User: The target is a CENP-V/GFA domain-containing protein.

Target sequence: MPEARTYHGQCHCGAVRYEATTDLSSLADCNCSRCRRLGWIMQSLPAENFRLISGEDRLTLYHFNTMGIDHLFCATCGIESFARGHDGEGRELVMINVNCLEDAPPVDRAAISHWDGASF

Starting minibinder sequence: SNHEGMRAFFKFMLYNIPLSKRKKKIIEKLFEELMKKMEKTDDPGEKQRLFQEFQKKMREVKNQ

Structure prediction before any mutation:
Amino acid sequence: MPEARTYHGQCHCGAVRYEATTDLSSLADCNCSRCRRLGWIMQSLPAENFRLISGEDRLTLYHFNTMGIDHLFCATCGIESFARGHDGEGRELVMINVNCLEDAPPVDRAAISHWDGASF
Amino acid sequence: SNHEGMRAFFKFMLYNIPLSKRKKKIIEKLFEELMKKMEKTDDPGEKQRLFQEFQKKMREVKNQ
């Protein structure tokens, strides 16, 4: 089992930067209308394993439907490098865009879980 | 196996969408049944089939 490591993520222009500590063991994608357009590969983390380094004032918030997920994209380059949400007990979770990690190994595409989010 | 991460993603999805509490409980039960079945096999192909079966059942509950 791979060990957790701290990776460095950013949007395309570099204004939004963060650290994420994870073993990348639960990669997922989703076919819902936003995820399909964004094309991201996701890894969830508890919020304590995520640290925003810079660019908080450069993020634009997008909600759709009635929820719950804070989609956060760089106001300059448009990249959603992470999103925030919660579990059913109020604990904060972060979903990182794995394609935004600068120092991660190549994604093993066979390990990606393909969620049918369009049916939600 | 990536069961812990899979549970985290499921909860992220389930508790951040507009669905009735009753339907959420039904889908949560279906997910736990999936996890139990996946723990009984090491075959990646069987795990994939079980996951697709769960998603079909989830769609049926949401469409009721």

Advisor: All structures and binding effects described here are computed predictions, not experimental measurements.

User: What does Q55L do to the starting design?

Advisor: Binder Q55, in helix 3, hydrogen bonds to the backbone of target H114 and D116 and rests against D116. The candidate is predicted to bind more weakly. Its placement on the target is too uncertain to describe new contacts. Leucine's side chain cannot form hydrogen bonds, so the likely cost is the loss of that hold on the target backbone.

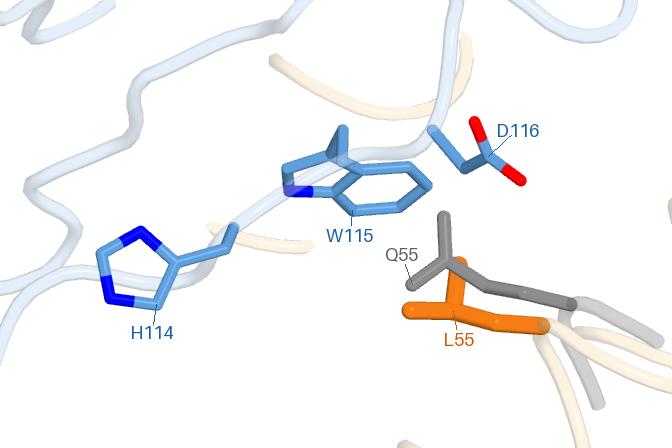
Q55L beside target H114, W115 and D116, with the old side chain gray, the new one orange and target residues blue. Each close-up shows one of several predicted models, with close polar atoms joined by dashes; the text goes by what most predictions agree on, which may be fewer bonds.

User: How about M58V, in the same helix?

Advisor: Binder M58 lies against the ring of target F120. Predicted binding is essentially unchanged. Valine still reaches F120, which suggests that a shorter hydrophobic side chain can serve this contact. The starting design remains the current lead.

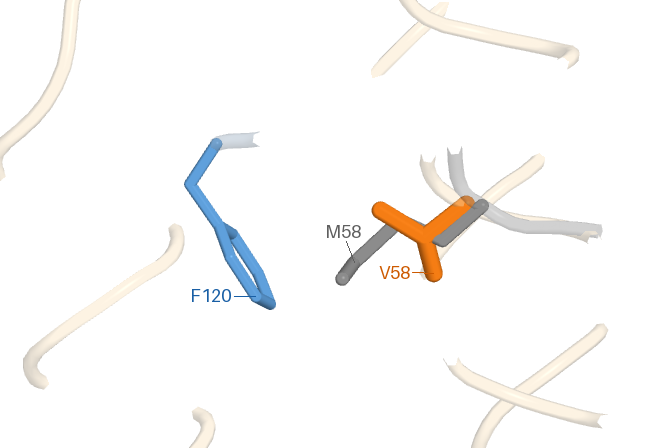
M58V next to target F120.

User: What happens with Q52R?

Advisor: Binder Q52, also in helix 3, only grazes target H114. Predicted affinity stays about level. Arginine finds no lasting partner, and binder N16 loses its contact with target G68. Position 52 seems too peripheral for the added charge to matter, and the substitution is not kept.

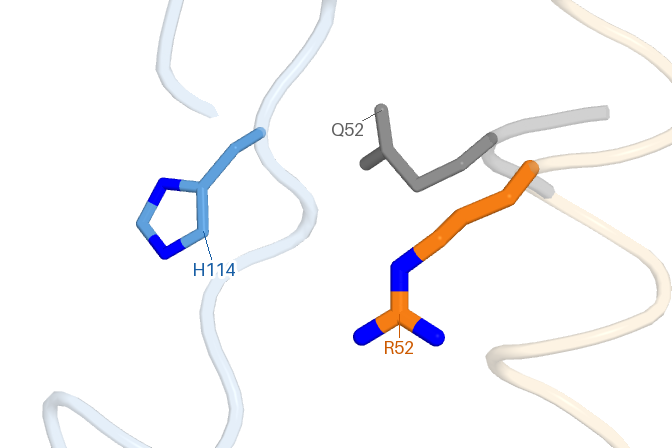
Q52R near target H114.

User: And P18T, in the loop after helix 1?

Advisor: Binder P18 brushes target N65 and T66. The candidate is comparable to the current lead by the score. Threonine just skims T66, while binder A8 gains contact with target L93. Neither proline's rigidity nor threonine's hydroxyl appears decisive at this edge, so P18 stays.

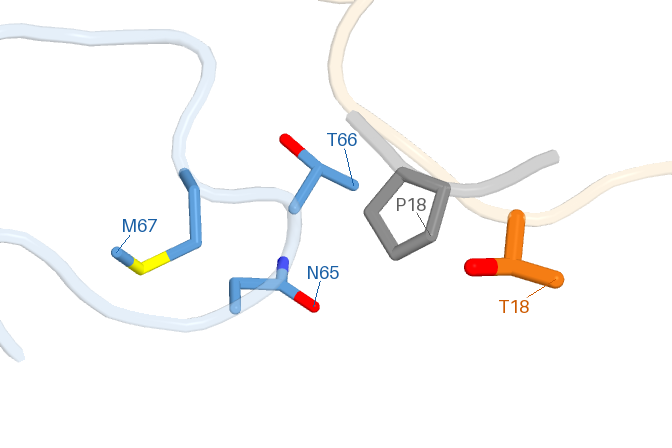
P18T with target N65, T66 and M67.

User: What does R59K do?

Advisor: Binder R59, in helix 3, forms a salt bridge with target D116 and leans on S119. Predicted binding holds about steady. Lysine keeps the S119 contact, though the salt bridge disappears, as does the contact between binder N16 and target G68. Its positive charge may still attract D116 without a fixed pairing. The current lead keeps arginine.

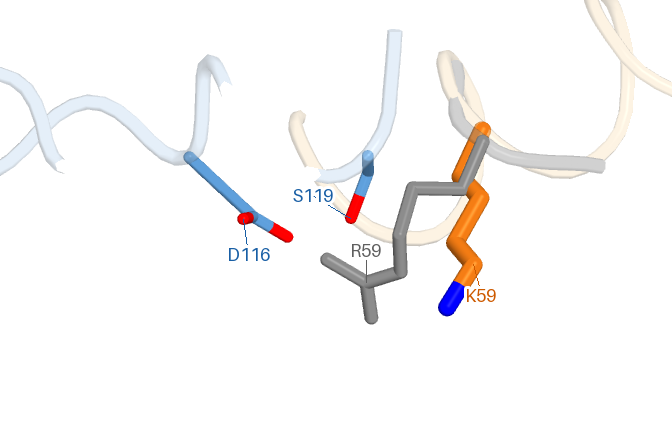
R59K alongside target D116 and S119.

User: How does L30H fare?

Advisor: Binder L30 sits in helix 2 and has no persistent contact with the target. The substitution is predicted to improve binding, and this candidate becomes the current lead. Histidine has no stable target partner either. Elsewhere, binder A8 gains contact with target L93 and binder Y15 gains a backbone hydrogen bond with target T66, while binder N16 leaves target G68. An indirect effect on how the helices sit is possible, but the contacts do not explain the gain.

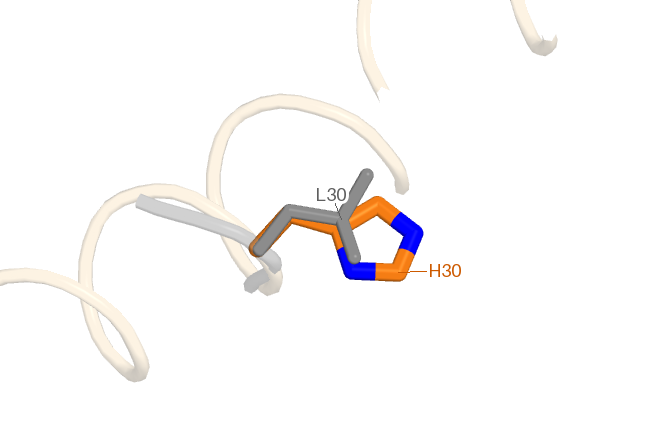
L30H, with no target residue close enough to be drawn.

User: With H30 in place, what about M6S?

Advisor: Binder M6, early in helix 1, rests on target W115. Predicted affinity decreases. S6 makes a backbone hydrogen bond with target S26 but no longer reaches W115, although binder F54 now touches that ring. Small, polar serine probably cannot replace the nonpolar cover that methionine gives the tryptophan. M6 is retained.

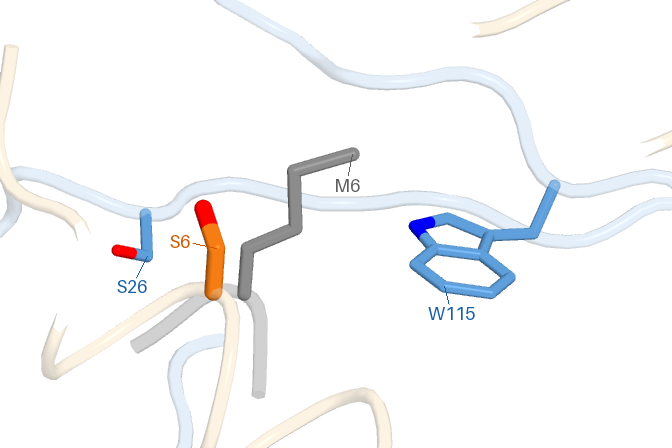
M6S with target S26 and W115.

User: What is the effect of F9Y?

Advisor: Binder F9, in helix 1, nestles among target A28, M42, M95 and W115. The candidate is inferior to the current lead by the score. Tyrosine keeps the methionines and W115 but loses A28. Binder N16, F51 and Q55 also lose contacts, and binder K11 comes close to the like charge of target R91. The added hydroxyl probably fits poorly in this nonpolar pocket, so F9 stays.

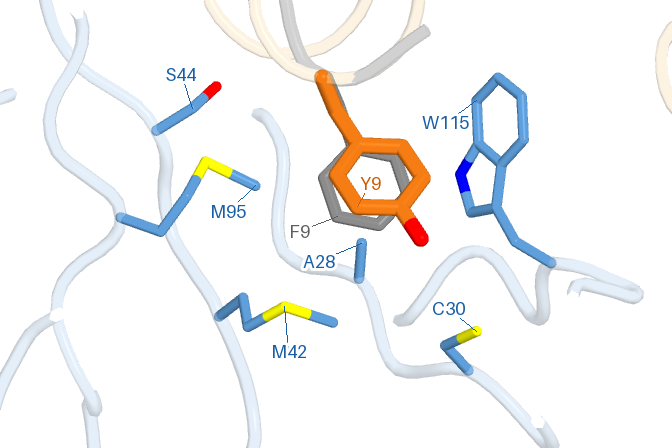
F9Y among target A28, M42, M95 and W115.

User: What about M13F, one turn further along?

Advisor: Binder M13 touches both W115 and F120 of the target. This candidate is predicted to bind more tightly and takes over as the current lead. Phenylalanine keeps both contacts and adds target G117. Binder M58 now reaches W115 and binder K62 hydrogen bonds to the backbone of target S119, although the A8 and Y15 contacts gained with L30H lapse. A broad, rigid ring plausibly fills the space by the two target aromatics better than a flexible methionine.

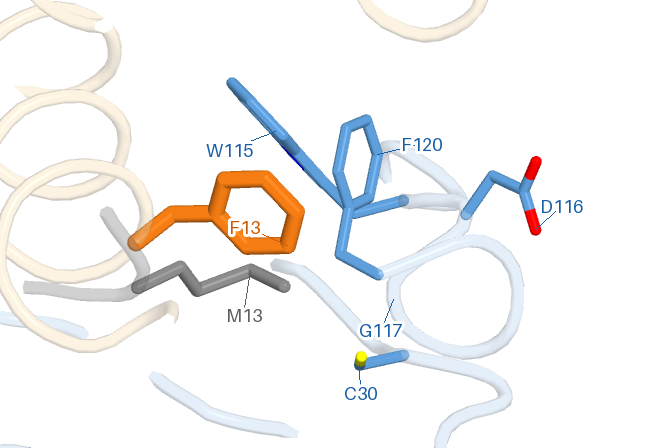
M13F with target W115, G117 and F120.

User: On the design carrying H30 and F13, what does F12I do?

Advisor: Binder F12, in helix 1, covers target I69, G85, L93 and M95. There is no appreciable change in predicted affinity. Isoleucine touches the same residues, and binder A8 regains target L93 amid other small shifts. This patch seems to accept hydrophobic bulk without requiring a ring. The current lead keeps F12.

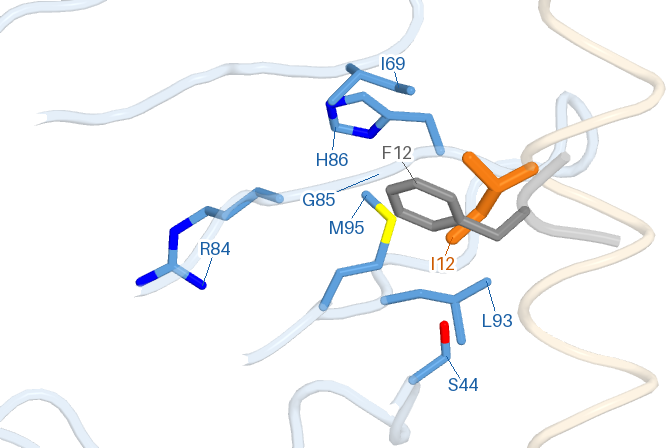
F12I against target I69, G85, L93 and M95.

User: How does R59Q compare with the current lead?

Advisor: Here binder R59 makes its salt bridge with target D116 and also touches S119 and F120. Predicted binding is sharply reduced. Glutamine hydrogen bonds to S119 but loses D116 and F120. Since lysine was tolerated on the starting design even without a defined salt bridge, the likely requirement is a long, positively charged side chain near D116. R59 stays.

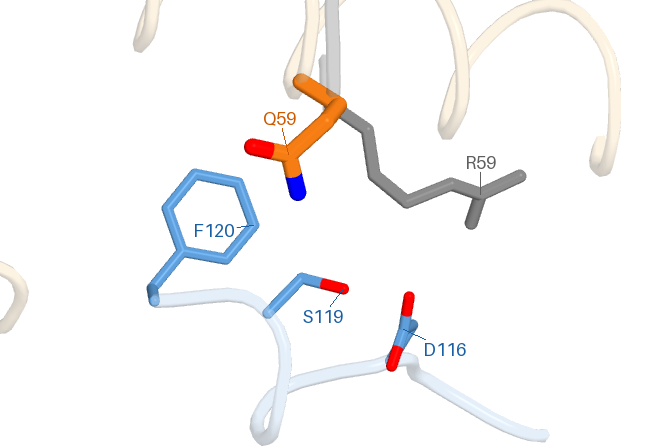
R59Q near target D116, S119 and F120.

User: And K62V, toward the end of helix 3?

Advisor: Binder K62 hydrogen bonds to the backbone of target S119 and lies along F120. The candidate is predicted to bind far more weakly and is set aside. Valine still touches F120, but the hydrogen bond is gone, and binder M58 loses target W115. Lysine's reach and amino group probably secure this end of the interface. Its charge may also suit the carboxylate at the end of the target chain shown.

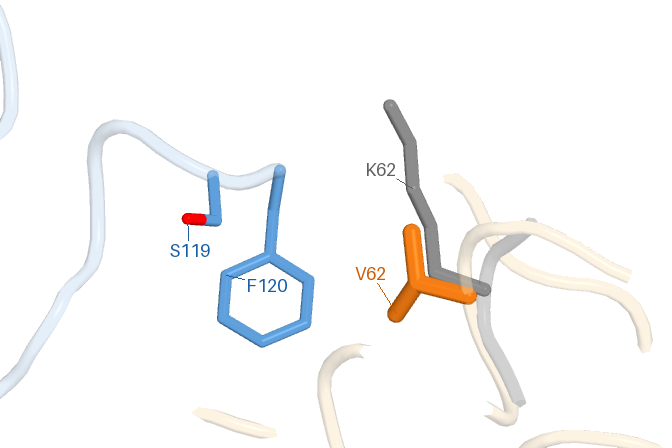
K62V beside target S119 and F120.

User: What happens with F13W?

Advisor: Binder F13 contacts target W115, G117 and F120. Predicted binding is about the same. Tryptophan meets the same residues, so the site apparently has room for a larger ring but offers it nothing extra. F13 remains in the current lead.

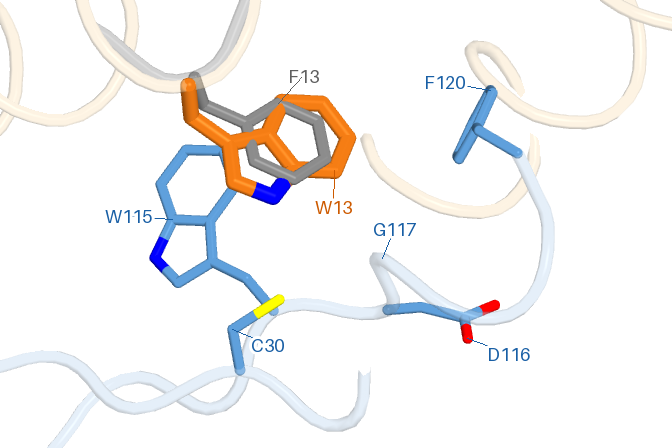
F13W with target W115, G117 and F120.

User: What does A8L do?

Advisor: Binder A8, in helix 1, makes only glancing contact with target S44 and L93. Predicted affinity increases, making this candidate the current lead. Leucine settles against target S44, L45 and L93, and binder F12 gains contact with target S44 and V94. A backbone hydrogen bond with target S26 shifts from binder G5 to M6. The larger hydrophobic side chain probably fills space that alanine left open, extending the packing around F12.

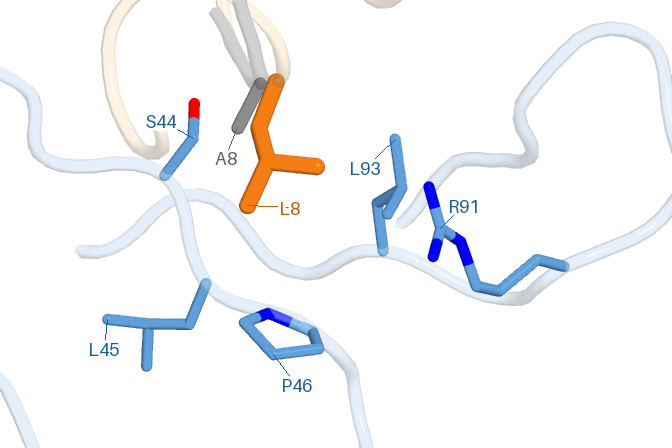
A8L by target S44, L45 and L93.

User: Now that L8 joins F13 and H30, how does F12I fare?

Advisor: In this setting binder F12 touches target S44, I69, R84, G85, L93, V94 and M95. The candidate is roughly equal to the current lead by the score. Isoleucine holds I69, G85, L93 and M95 and gives up the others, while binder Y15 loses its backbone hydrogen bond with target T66. The shared, mostly hydrophobic contacts appear to be the ones that count. F12 is kept.

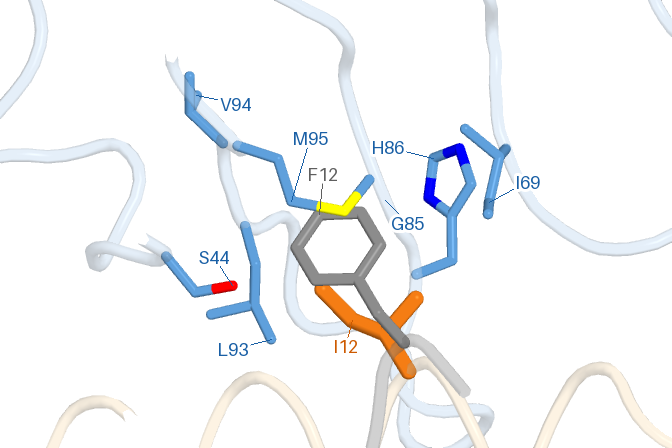
F12I with target I69, G85, L93 and M95, in the design carrying L8.

User: What about N2T, at the start of the binder?

Advisor: Binder N2, in the loop before helix 1, touches target M1. Predicted binding is effectively unchanged. Threonine keeps that contact, although binder N16 loses a backbone hydrogen bond with target T66. Either small polar residue seems adequate where these chain ends meet, and N2 stays.

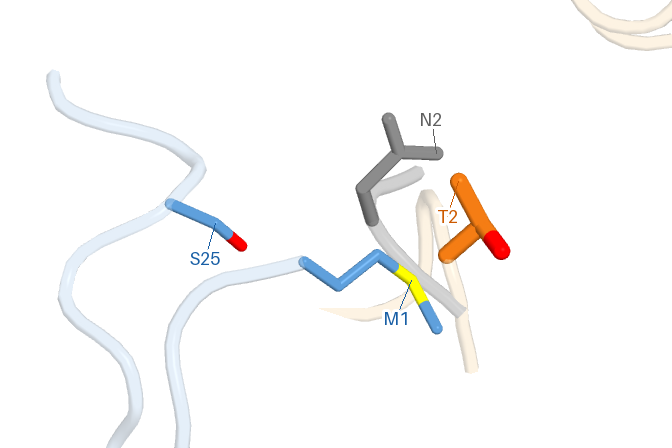
N2T near target M1 and S25.

User: What does F9Y do with L8 next to it?

Advisor: Binder F9 still sits among target A28, M42, M95 and W115. The substitution is predicted to impair binding. This time tyrosine keeps A28 but loses M95, and binder F12 loses target S44, R84 and L93, while binder Y15 gains target H86. The details differ from the earlier F9Y candidate, but both suggest that the pocket cannot take a hydroxyl without disturbing nearby packing. F9 is retained.

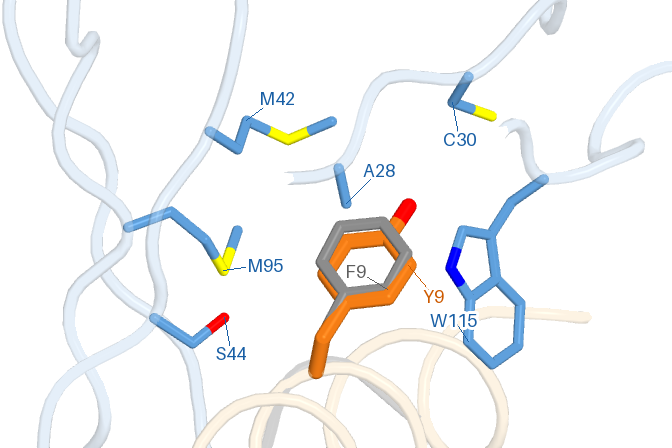
F9Y among target A28, M42, M95 and W115, in the design carrying L8.

User: How about I17N?

Advisor: Binder I17, in the loop just after helix 1, rests against target F120. Predicted affinity decreases steeply, so the current lead stands. Asparagine still touches F120, but binder F12 loses target S44 and binder Y15 loses its backbone hydrogen bond with target T66. A polar amide is probably a poor substitute for isoleucine's hydrocarbon surface against that ring, and it may also alter the loop's shape.

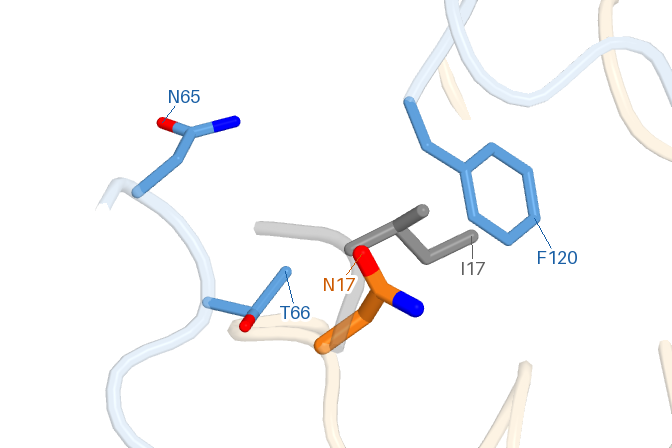
I17N with target N65, T66 and F120.

User: And F13Y?

Advisor: In the current lead, binder F13 touches target W115, D116, G117 and F120. The candidate is far inferior by the score and is not kept. Tyrosine adds a hydrogen bond to the D116 backbone but loses F120. Binder F12 also loses target S44, R84 and V94, while binder N16 gains target M67. Because the larger tryptophan was tolerated, size alone is an unlikely cause. Satisfying the hydroxyl may instead pull the ring away from F120.

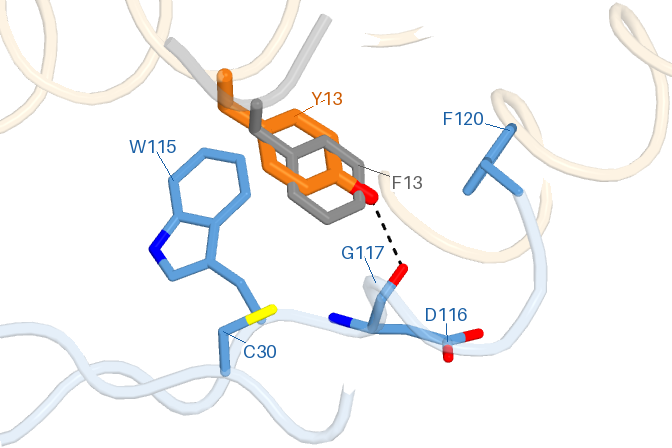
F13Y with target W115, D116, G117 and F120.

User: Which design is best overall?

Advisor: It is the one carrying A8L, M13F and L30H. It is predicted to bind far more tightly than the starting design, and its interface is modelled with confidence.

Final binder sequence: SNHEGMRLFFKFFLYNIPLSKRKKKIIEKHFEELMKKMEKTDDPGEKQRLFQEFQKKMREVKNQ

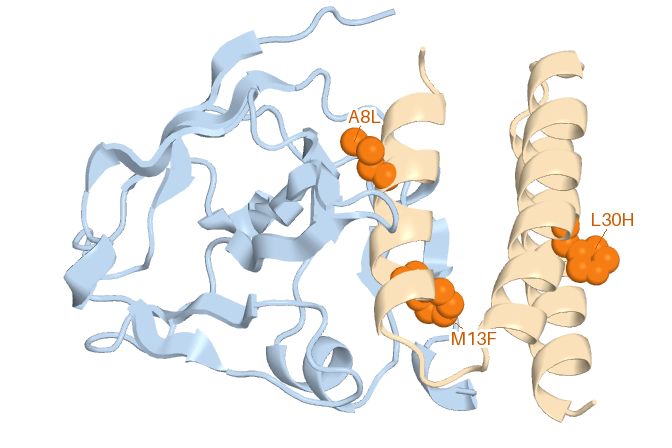
The final complex, with the target pale blue, the binder pale orange and the side chains that differ from the start as orange spheres.

User: What does this target want from a binder?

Advisor: The predictions favor a continuous hydrophobic face on binder helix 1. That means methionine at 6 against target W115, leucine at 8 by target S44, L45 and L93, and phenylalanine at 9 in the pocket of target A28, M42, M95 and W115. Binder position 12 takes phenylalanine or isoleucine, and 13 takes phenylalanine or tryptophan, reaching both W115 and F120 of the target. Isoleucine at 17 and methionine or valine at 58 add nonpolar cover for F120.

On binder helix 3, the predictions favor polar anchors: glutamine at 55 for the backbone of target H114 and D116, a positive charge at 59 near D116, and lysine at 62 for the backbone of target S119. Histidine at binder position 30 is also favored, for reasons that remain unclear, while positions 2, 18 and 52 tolerate the substitutions tried.

The changes to avoid, by these predictions, are tyrosine at binder position 9 or 13, small polar residues at 6 or 17, loss of the charge at 59, and aliphatic replacements for the hydrogen bonding side chains at 55 and 62.